# Shaping a minibinder against a PilZ domain protein

The target is a PilZ domain-containing protein from Alphaproteobacteria, possibly one domain of a longer chain. Its binding site combines a helical stretch near the N-terminus with several strands and adjoining loops.

Target sequence: MVSEGVRTVLSSMRKHNRRTMVQPAVLGIGSFDFECTAYDVSLGGIRIKADLPVERNASVYVQMRHRLRQNAKVVWAADGFMGLRFIDPPEKVKMGLGSLSNGLN

The starting binder has 91 residues and four helices: SDFSPEKEEAMEQVVTDTIKEAAEKVKALGGLSEEEFQEIAADTAQEILVRLVAIMTPKERRDLLLNLGPVPEFEPLVEHVAEEVRRLLAQ

The predicted pose of the binder on its target:
């Protein structure tokens, strides 16, 4: 039997509206840019993979090709993946995502 | 479940041990604000992910991390950690 905490982690069903993709992106930390890969996006955030040591709560930006730069904060990081919460207003996020935001709320 | 019983038990041990460590830290520090407590809970949730990944195969890591999502699934883990730490301290 697994604990409730393990069940929370193991609950693998997506519970939020998001768009799955595999697209090149740029992660900006301080004055430096790093190539990364974006795997899914919602109006609240984006998940990327970059093999970089980052701290939770670090201020970063992410930019997918042909999209606007989005400001974000690192929420979690594991196995080279990181979950980023957008800190820009929802209208700016929607504008920056363009067609990727179609059907997102 | 997609994990063997042995793997599930190991995962449960990771979660349990990591939360116990956090409870011991909170007790030793004492006098924490709610903000400080919540930050420890978030740090603990992050450590749980790192430790779980360390005992997983590449496929298991993908299933976990692809379904974790950017933010919403992490927040319930933080809340669970906070609740469990409070429960342990109340004993």
């Amino acid at each position: 039997m697994v604990s409730e905490g393990v069940r929370t982690v193991l609950s693998s069903m997506r519970k939020h509206n998001r768009r799955t993709m595999v697209q090149p992106a740029v992660l900006g930390i301080g004055s430096f840019d790093f190539e990364c890969t974006a795997y899914d996006v919602s109006l609240g955030g984006i998940r990327i993979k970059a093999d970089l040591p980052v701290e939770r709560n670090a201020s970063v930006y992410v930019q997918m090709r042909h999209r606007l730069r989005q400001n974000a904060k690192v929420v979690w990081a594991a196995d080279g993946f990181m979950g980023l919460r957008f800190i820009d207003p929802p209208e700016k996020v929607k504008m920056g995502l363009g067609s990727l935001s179609n059907g997102l709320n | 479940s997609d994990f063997s019983p042995e793997k599930e038990e190991a995962m449960e041990q990771v979660v349990t041990d990591t939360i116990k460590e956090a409870a011991e830290k909170v007790k030793a520090l004492g006098g924490l604000s709610e903000e400080e407590f919540q930050e420890i809970a978030a740090d603990t949730a992050q450590e749980i992910l790192v430790r779980l990944v360390a005992i997983m195969t590449p496929k298991e890591r993908r299933d976990l991390l692809l379904n974790l999502g950017p933010v919403p699934e992490f927040e319930p883990l933080v809340e669970h950690v906070a609740e469990e730490v409070r429960r342990l301290l109340a004993q």

All structures and binding effects described here are computed, not measured.

## The binder's helices and the loop after helix 3

The first variant puts lysine in place of Val50, aspartate in place of Asn67 and phenylalanine in place of Leu68. Val50 grazes target Ala77, Asn67 grazes target Ser12, Arg14 and Arg18, and Leu68 rests on target Trp76. Predicted binding is reduced, so the starting design remains the parent, the best design so far. No reliable pose emerges to explain the loss.

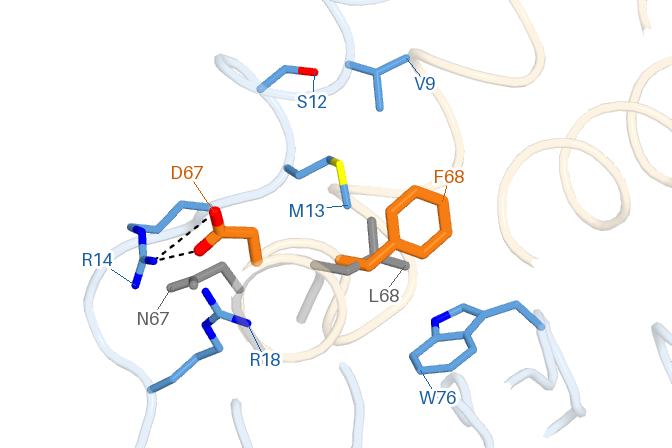
Aspartate in place of Asn67 and phenylalanine in place of Leu68 near target Arg18 and Trp76, with old side chains gray, new ones orange and target residues blue. Each close-up shows one of several predicted models, with close polar atoms joined by dashes; a bond that most other predictions lack is treated as absent in the text.

Next come alanine in place of Val15, which touches target Val6, and phenylalanine in place of Leu64, which skims target Val9. Predicted binding is about the same, and the parent stays. Ala15 still reaches target Val6 and Phe64 meets target Leu10, while other contacts with the target's N-terminal stretch disappear, perhaps offsetting the gains.

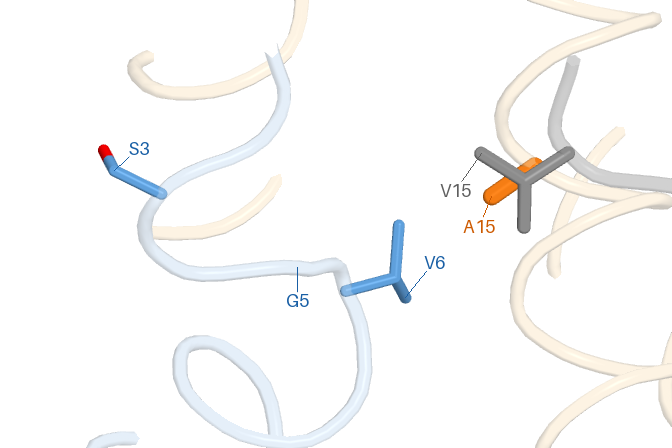
Alanine in place of Val15, near target Val6.

In the loop after helix 3, a variant has glycine in place of Val71 and glutamate in place of Pro72. Val71 lies against target Val75 and Arg85, and Pro72 against target His16. The pair is predicted to stabilize the complex and is carried forward. Gly71 makes little contact, but Glu72 hydrogen-bonds to target Ser42 and the backbone of target Gly44, which may outweigh the lost packing.

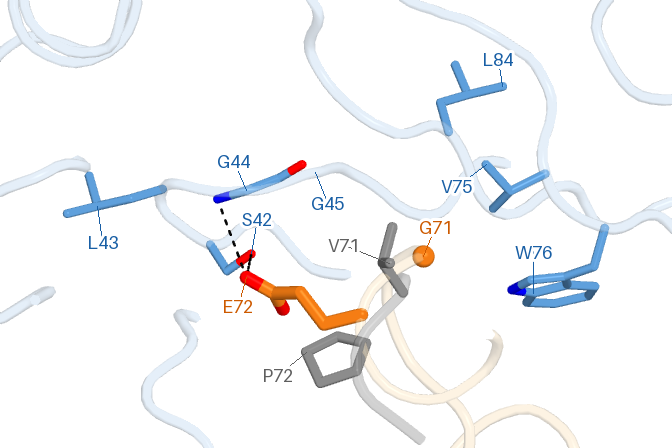
Glycine in place of Val71 and glutamate in place of Pro72, near target Ser42 and Gly44.

This parent receives glycine in place of Met11, glutamine in place of Ala42 and glutamine in place of Pro70. Met11 has no stable contact, Ala42 grazes target Arg56, and Pro70 nestles among target Arg18, Asp40, Val41, Gly45 and Ile46. Predicted binding is greatly reduced, and no dependable pose forms. Losing the proline's fit could be responsible, as could glycine loosening helix 1.

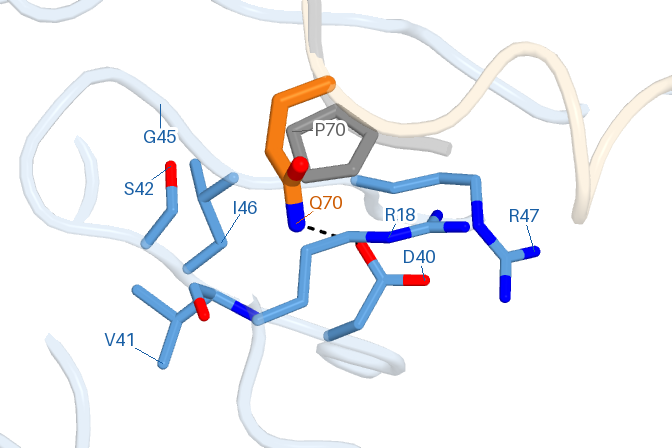
Glutamine in place of Pro70, near target Asp40 and Ile46.

## The target's N-terminal helix and neighboring strands

Another variant combines phenylalanine in place of Leu64, serine in place of Asn67 and phenylalanine in place of His80. Leu64 skims target Leu10, Asn67 touches target Leu10 and Met13, and His80 contacts target Glu4 and hydrogen-bonds to the target's Gly5 backbone. These mutations are predicted to destabilize the complex. Phe64 finds no steady partner, Ser67 forms a backbone hydrogen bond with target Lys15, and Phe80 covers target Gly5, Val6 and Val9. The contacts offer no clear cause.

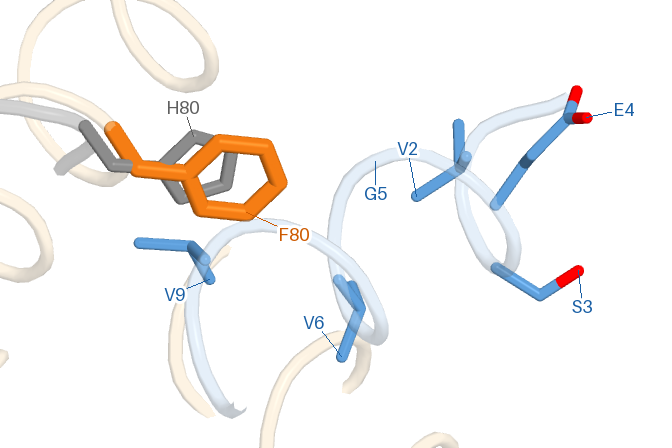
Phenylalanine in place of His80, near target Gly5, Val6 and Val9.

Phenylalanine in place of His80 returns with asparagine in place of Gln46 and isoleucine in place of Gly71. Gln46 contacts target Arg56 and Ala77, while Gly71 only brushes the target's strands. Predicted binding is improved, making this the parent. Asn46 keeps a hydrogen bond to the target's Ala77 backbone and adds target Trp76, Ile71 lies against target Gly44, Val75 and Arg85, and Phe80 packs as before. Added nonpolar contact probably helps, though no single mutation can take the credit.

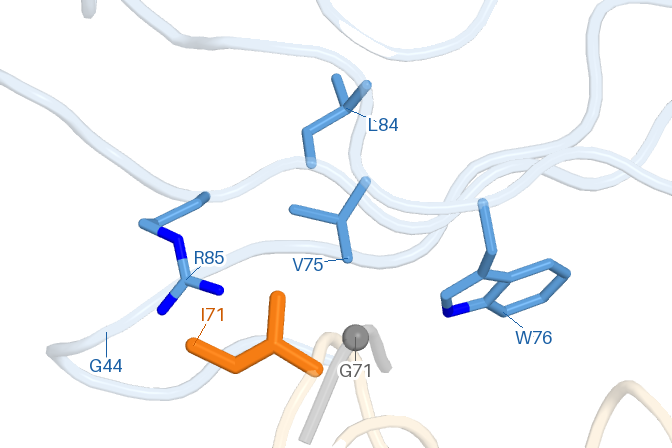
Isoleucine in place of Gly71, near target Gly44, Val75 and Arg85.

Now tryptophan in place of Gly69, which grazes target Arg18, Asp40, Arg47 and Trp76, joins threonine in place of Phe80 on the target helix. With predicted binding essentially unchanged, neither is kept. Trp69 makes only glancing contact, so its bulk seems to add little, and Thr80 meets target Thr8 and Val9.

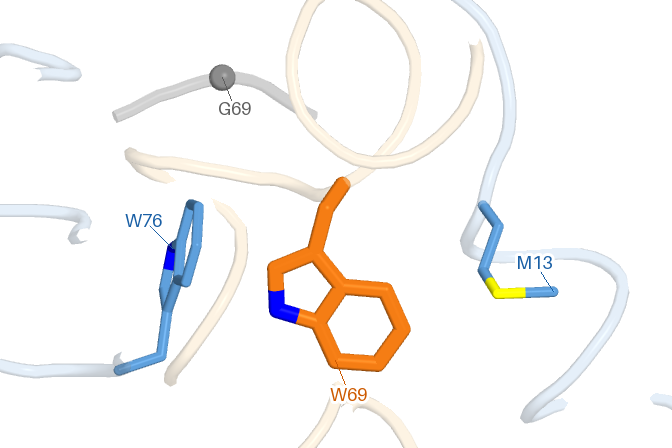
Tryptophan in place of Gly69, near target Met13 and Trp76, with the parent overlaid on the new pose.

The following variant has glutamine in place of Asn67, loosely near target Lys15, His16, Arg18 and Arg47, and asparagine in place of Phe74, which presses on target Val75 and Trp76. It is predicted to destabilize the complex severely, and its pose is uncertain. Trading an aromatic ring for a small polar group at a hydrophobic patch is a plausible cause.

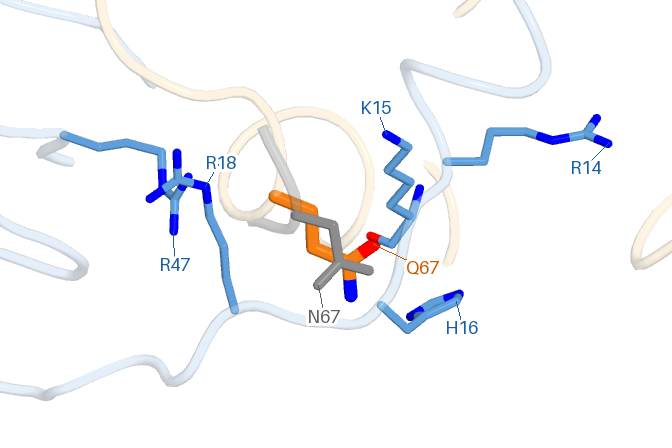
Glutamine in place of Asn67, overlaid on the parent's pose near target His16 and Arg18.

Tryptophan in place of Met11 is then paired with serine in place of Pro70. Met11 now touches target Leu10, and Pro70 fits against target Asp40, Val41, Gly45 and Ile46. Predicted binding is reduced. Trp11 reaches target Arg14, while Ser70 keeps the backbone hydrogen bond to target Trp76 but loses target Asp40 and Val41, suggesting that the proline ring itself matters.

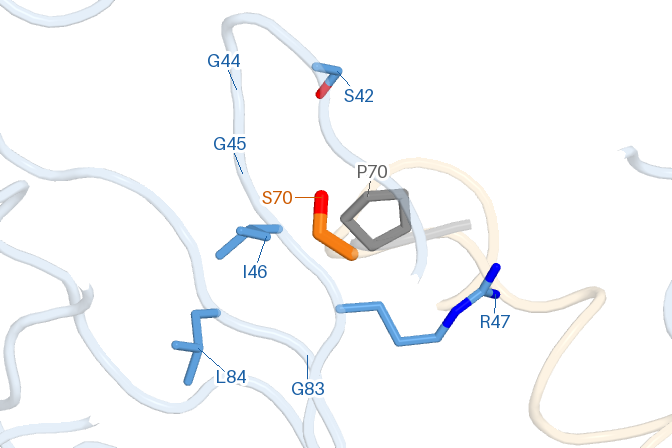
Serine in place of Pro70, near target Gly45 and Ile46.

## Around binder helix 3

A variant places phenylalanine in place of Leu64, which touches target Met13, and glycine in place of Leu66, which contacts target Tyr39, Arg47 and Phe81. The result is improved predicted binding and a new parent. Phe64 spans target Met13 and Arg14, binder Asn67 also gains that arginine, and Gly66 makes little contact. Since Phe64 brought no gain in earlier combinations, glycine may let helix 3 settle differently.

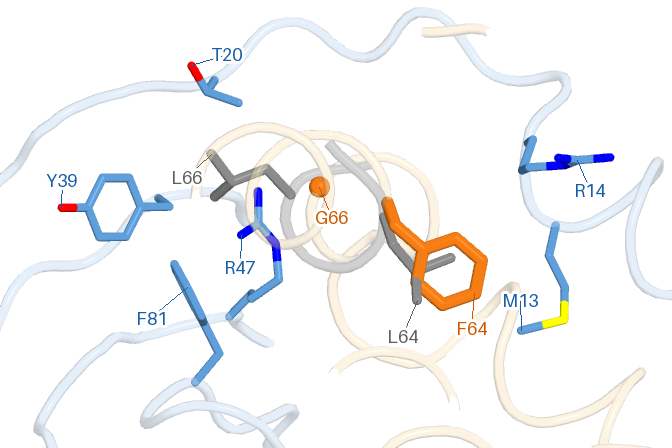
Phenylalanine in place of Leu64 and glycine in place of Leu66, near target Met13, Arg14 and Phe81.

Next are alanine in place of Phe3, glutamate in place of Arg61 and leucine in place of Phe64. Both phenylalanines touch target Arg14, and Arg61 forms a salt bridge with target Asp79. Predicted binding holds level, and the parent stays. Ala3 and Leu64 largely lose contact, and Glu61 sits beside the like-charged aspartate. The pose shifts, however, and a new salt bridge from binder Glu8 to target Arg7 may help compensate.

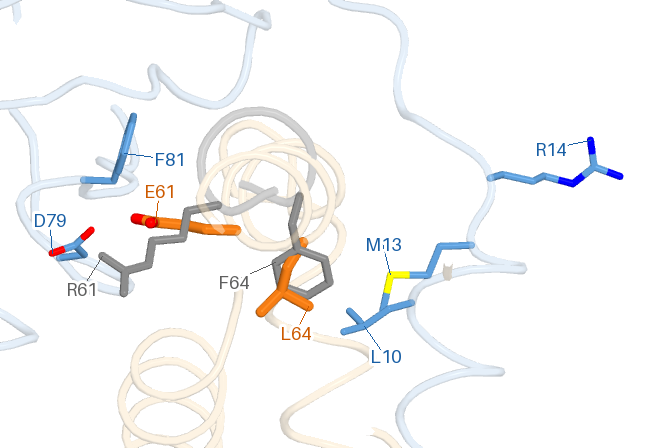
Glutamate in place of Arg61 and leucine in place of Phe64, near target Asp79 and Arg14.

Isoleucine in place of Leu65, which contacts target Trp76, Ala78 and Phe81, accompanies tyrosine in place of Pro70 on the target's strands. Predicted binding falls sharply. Ile65 retains only target Phe81. Tyr70 hydrogen-bonds to target Ser42 and packs widely, but binder Arg61 loses its salt bridge. The larger ring may displace its neighbors, and isoleucine's branching may fit poorly.

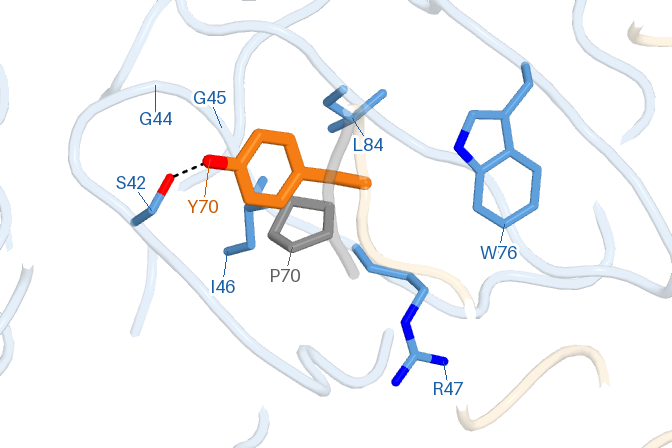
Tyrosine in place of Pro70, near target Ser42 and Arg47.

Then come tyrosine in place of Phe3, beside target Arg14, with isoleucine in place of Val14 and glutamate in place of Met56, both lacking steady contacts. Predicted binding is about the same, and none is kept. Tyr3 still rests on the arginine and the others remain unengaged, which probably explains the tie.

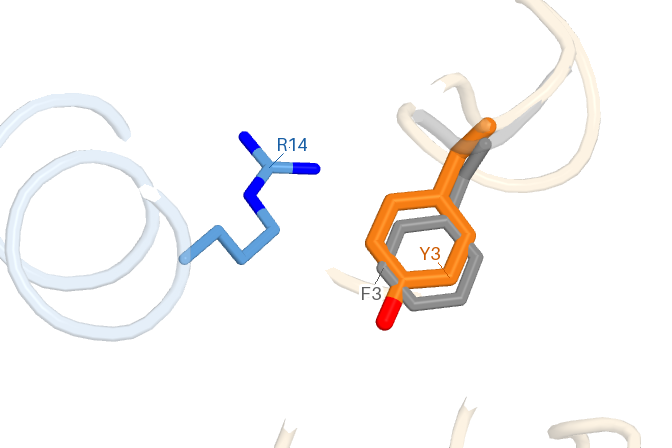
Tyrosine in place of Phe3, near target Arg14.

Asparagine in place of Arg61, the partner of target Asp79, is tested with glutamate in place of Pro70, beside target Asp40. Strong destabilization of the complex is predicted. Asn61 trades the salt bridge for a hydrogen bond, and Glu70 touches target Gly45, Ile46 and Arg47 but loses target Asp40 and Val41. Because an earlier variant tolerates losing Arg61, the proline mutation is the likelier cause.

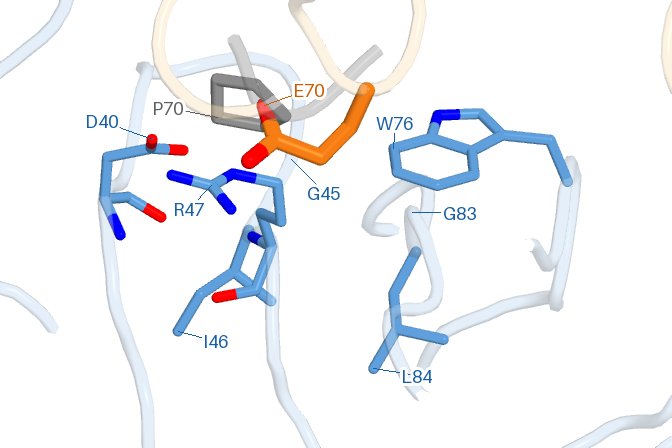
Glutamate in place of Pro70, near target Asp40 and Arg47.

## Binder helix 2 and the surface around target Trp76

One variant carries tyrosine in place of Gln13, leucine in place of Asn46 and threonine in place of Val53. Gln13 grazes target Val2, Val53 grazes target Asp79, and Asn46 hydrogen-bonds to the target's Ala77 backbone. Predicted binding is reduced. Tyr13 and Thr53 make little or no contact. Leu46 packs in the same spot but cannot supply that hydrogen bond, a likely cost.

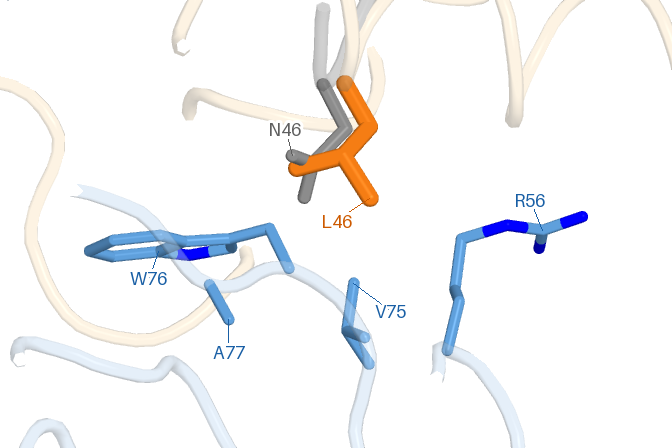
Leucine in place of Asn46, near target Arg56 and Ala77.

Tyrosine in place of Leu49 and lysine in place of Leu52 alter residues resting on target Trp76 and Leu10, respectively. Together they are predicted to destabilize the complex. Tyr49 keeps its partner but Lys52 does not, perhaps because a charge suits that nonpolar surface poorly.

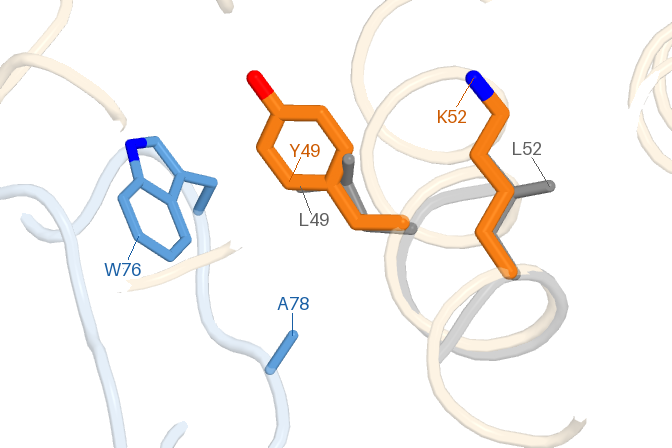
Tyrosine in place of Leu49 and lysine in place of Leu52, with target Trp76 and Ala78 and the parent overlaid on the new pose.

Back in the loop, phenylalanine in place of Ile71, which touches target Gly44, Val75 and Arg85, joins leucine in place of Glu72, which hydrogen-bonds to target Ser42. Predicted binding is greatly reduced. Phe71 keeps those neighbors and adds target Gly45, whereas Leu72 loses contact. The missing hydrogen bond may be responsible, although the ring's bulk could contribute.

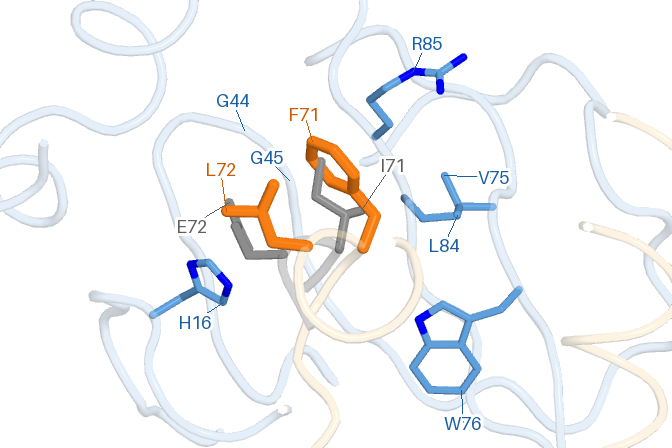
Phenylalanine in place of Ile71 and leucine in place of Glu72, near target Gly44 and Arg85.

A further variant has leucine in place of Glu39, valine in place of Leu68 and isoleucine in place of Phe80. Glu39 forms a salt bridge with target Arg56 and a hydrogen bond with target Asn57, Leu68 touches target Trp76, and Phe80 covers the target helix. Predicted binding declines. Val68 and Ile80 still pack on the same regions, so Leu39's loss of both polar links seems the likeliest reason.

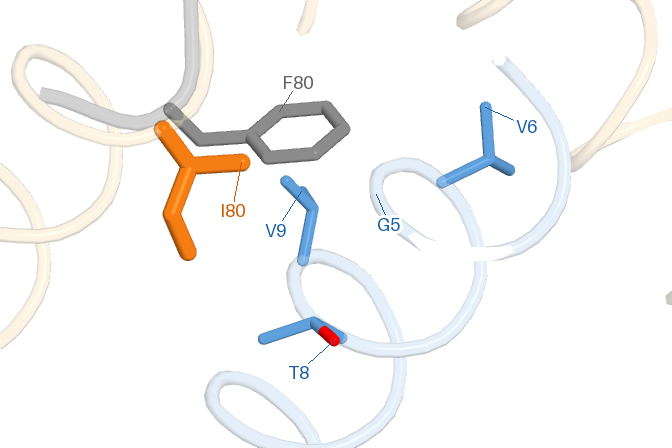
Isoleucine in place of Phe80, near target Gly5 and Val9.

Aspartate in place of Glu39 changes that same polar contact, alongside isoleucine in place of Val50, which skims target Ala77 and Ala78. Predicted binding is effectively unchanged, and the parent stays. Asp39 preserves both links and Ile50 remains peripheral, suggesting that either acid serves.

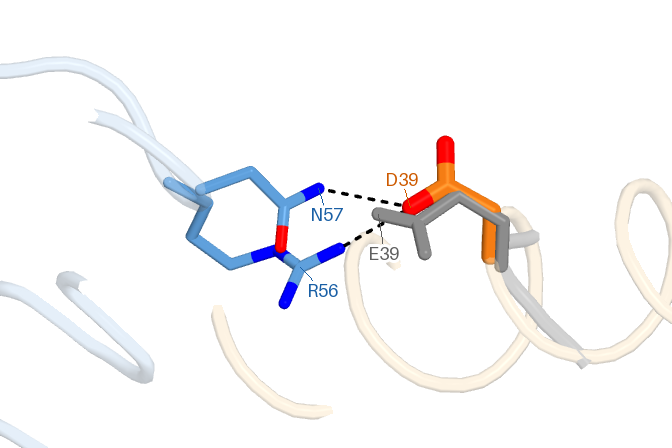
Aspartate in place of Glu39, near target Arg56 and Asn57.

## The whole interface

The best design carries Asn46, Phe64, Gly66, Ile71, Glu72 and Phe80, and its predicted binding is greatly improved over the start, with a confidently modelled interface.

Its sequence: SDFSPEKEEAMEQVVTDTIKEAAEKVKALGGLSEEEFQEIAADTANEILVRLVAIMTPKERRDFLGNLGPIEEFEPLVEFVAEEVRRLLAQ

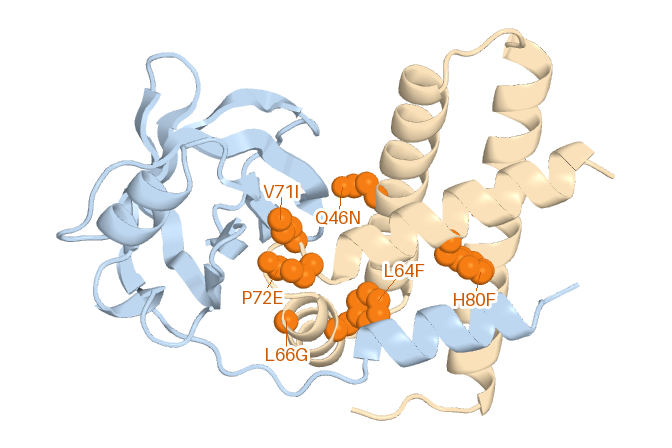
The final complex, with the target pale blue, the binder pale orange and side chains that differ from the start as orange spheres.

Mutations always come in groups here, so individual roles are inferred. The predictions favor surrounding target Trp76 with hydrophobic binder residues: Leu49, Leu65, Leu68 and Phe74. In the binder's loop, they favor proline at 70, an aliphatic side chain such as isoleucine at 71 and a hydrogen-bonding glutamate at 72. On helix 2, they favor an acid at 39 facing target Arg56 and an amide at 46 for the target's Ala77 backbone.

Binder Leu52, Phe64 and Phe80 cover the target's helical stretch, with glycine at 66 alongside, although positions 64 and 80 tolerate some alternatives. The predictions weigh against replacing Pro70, introducing polar side chains at 52 or 74, and exchanging the polar contacts at 39, 46 or 72 for leucine.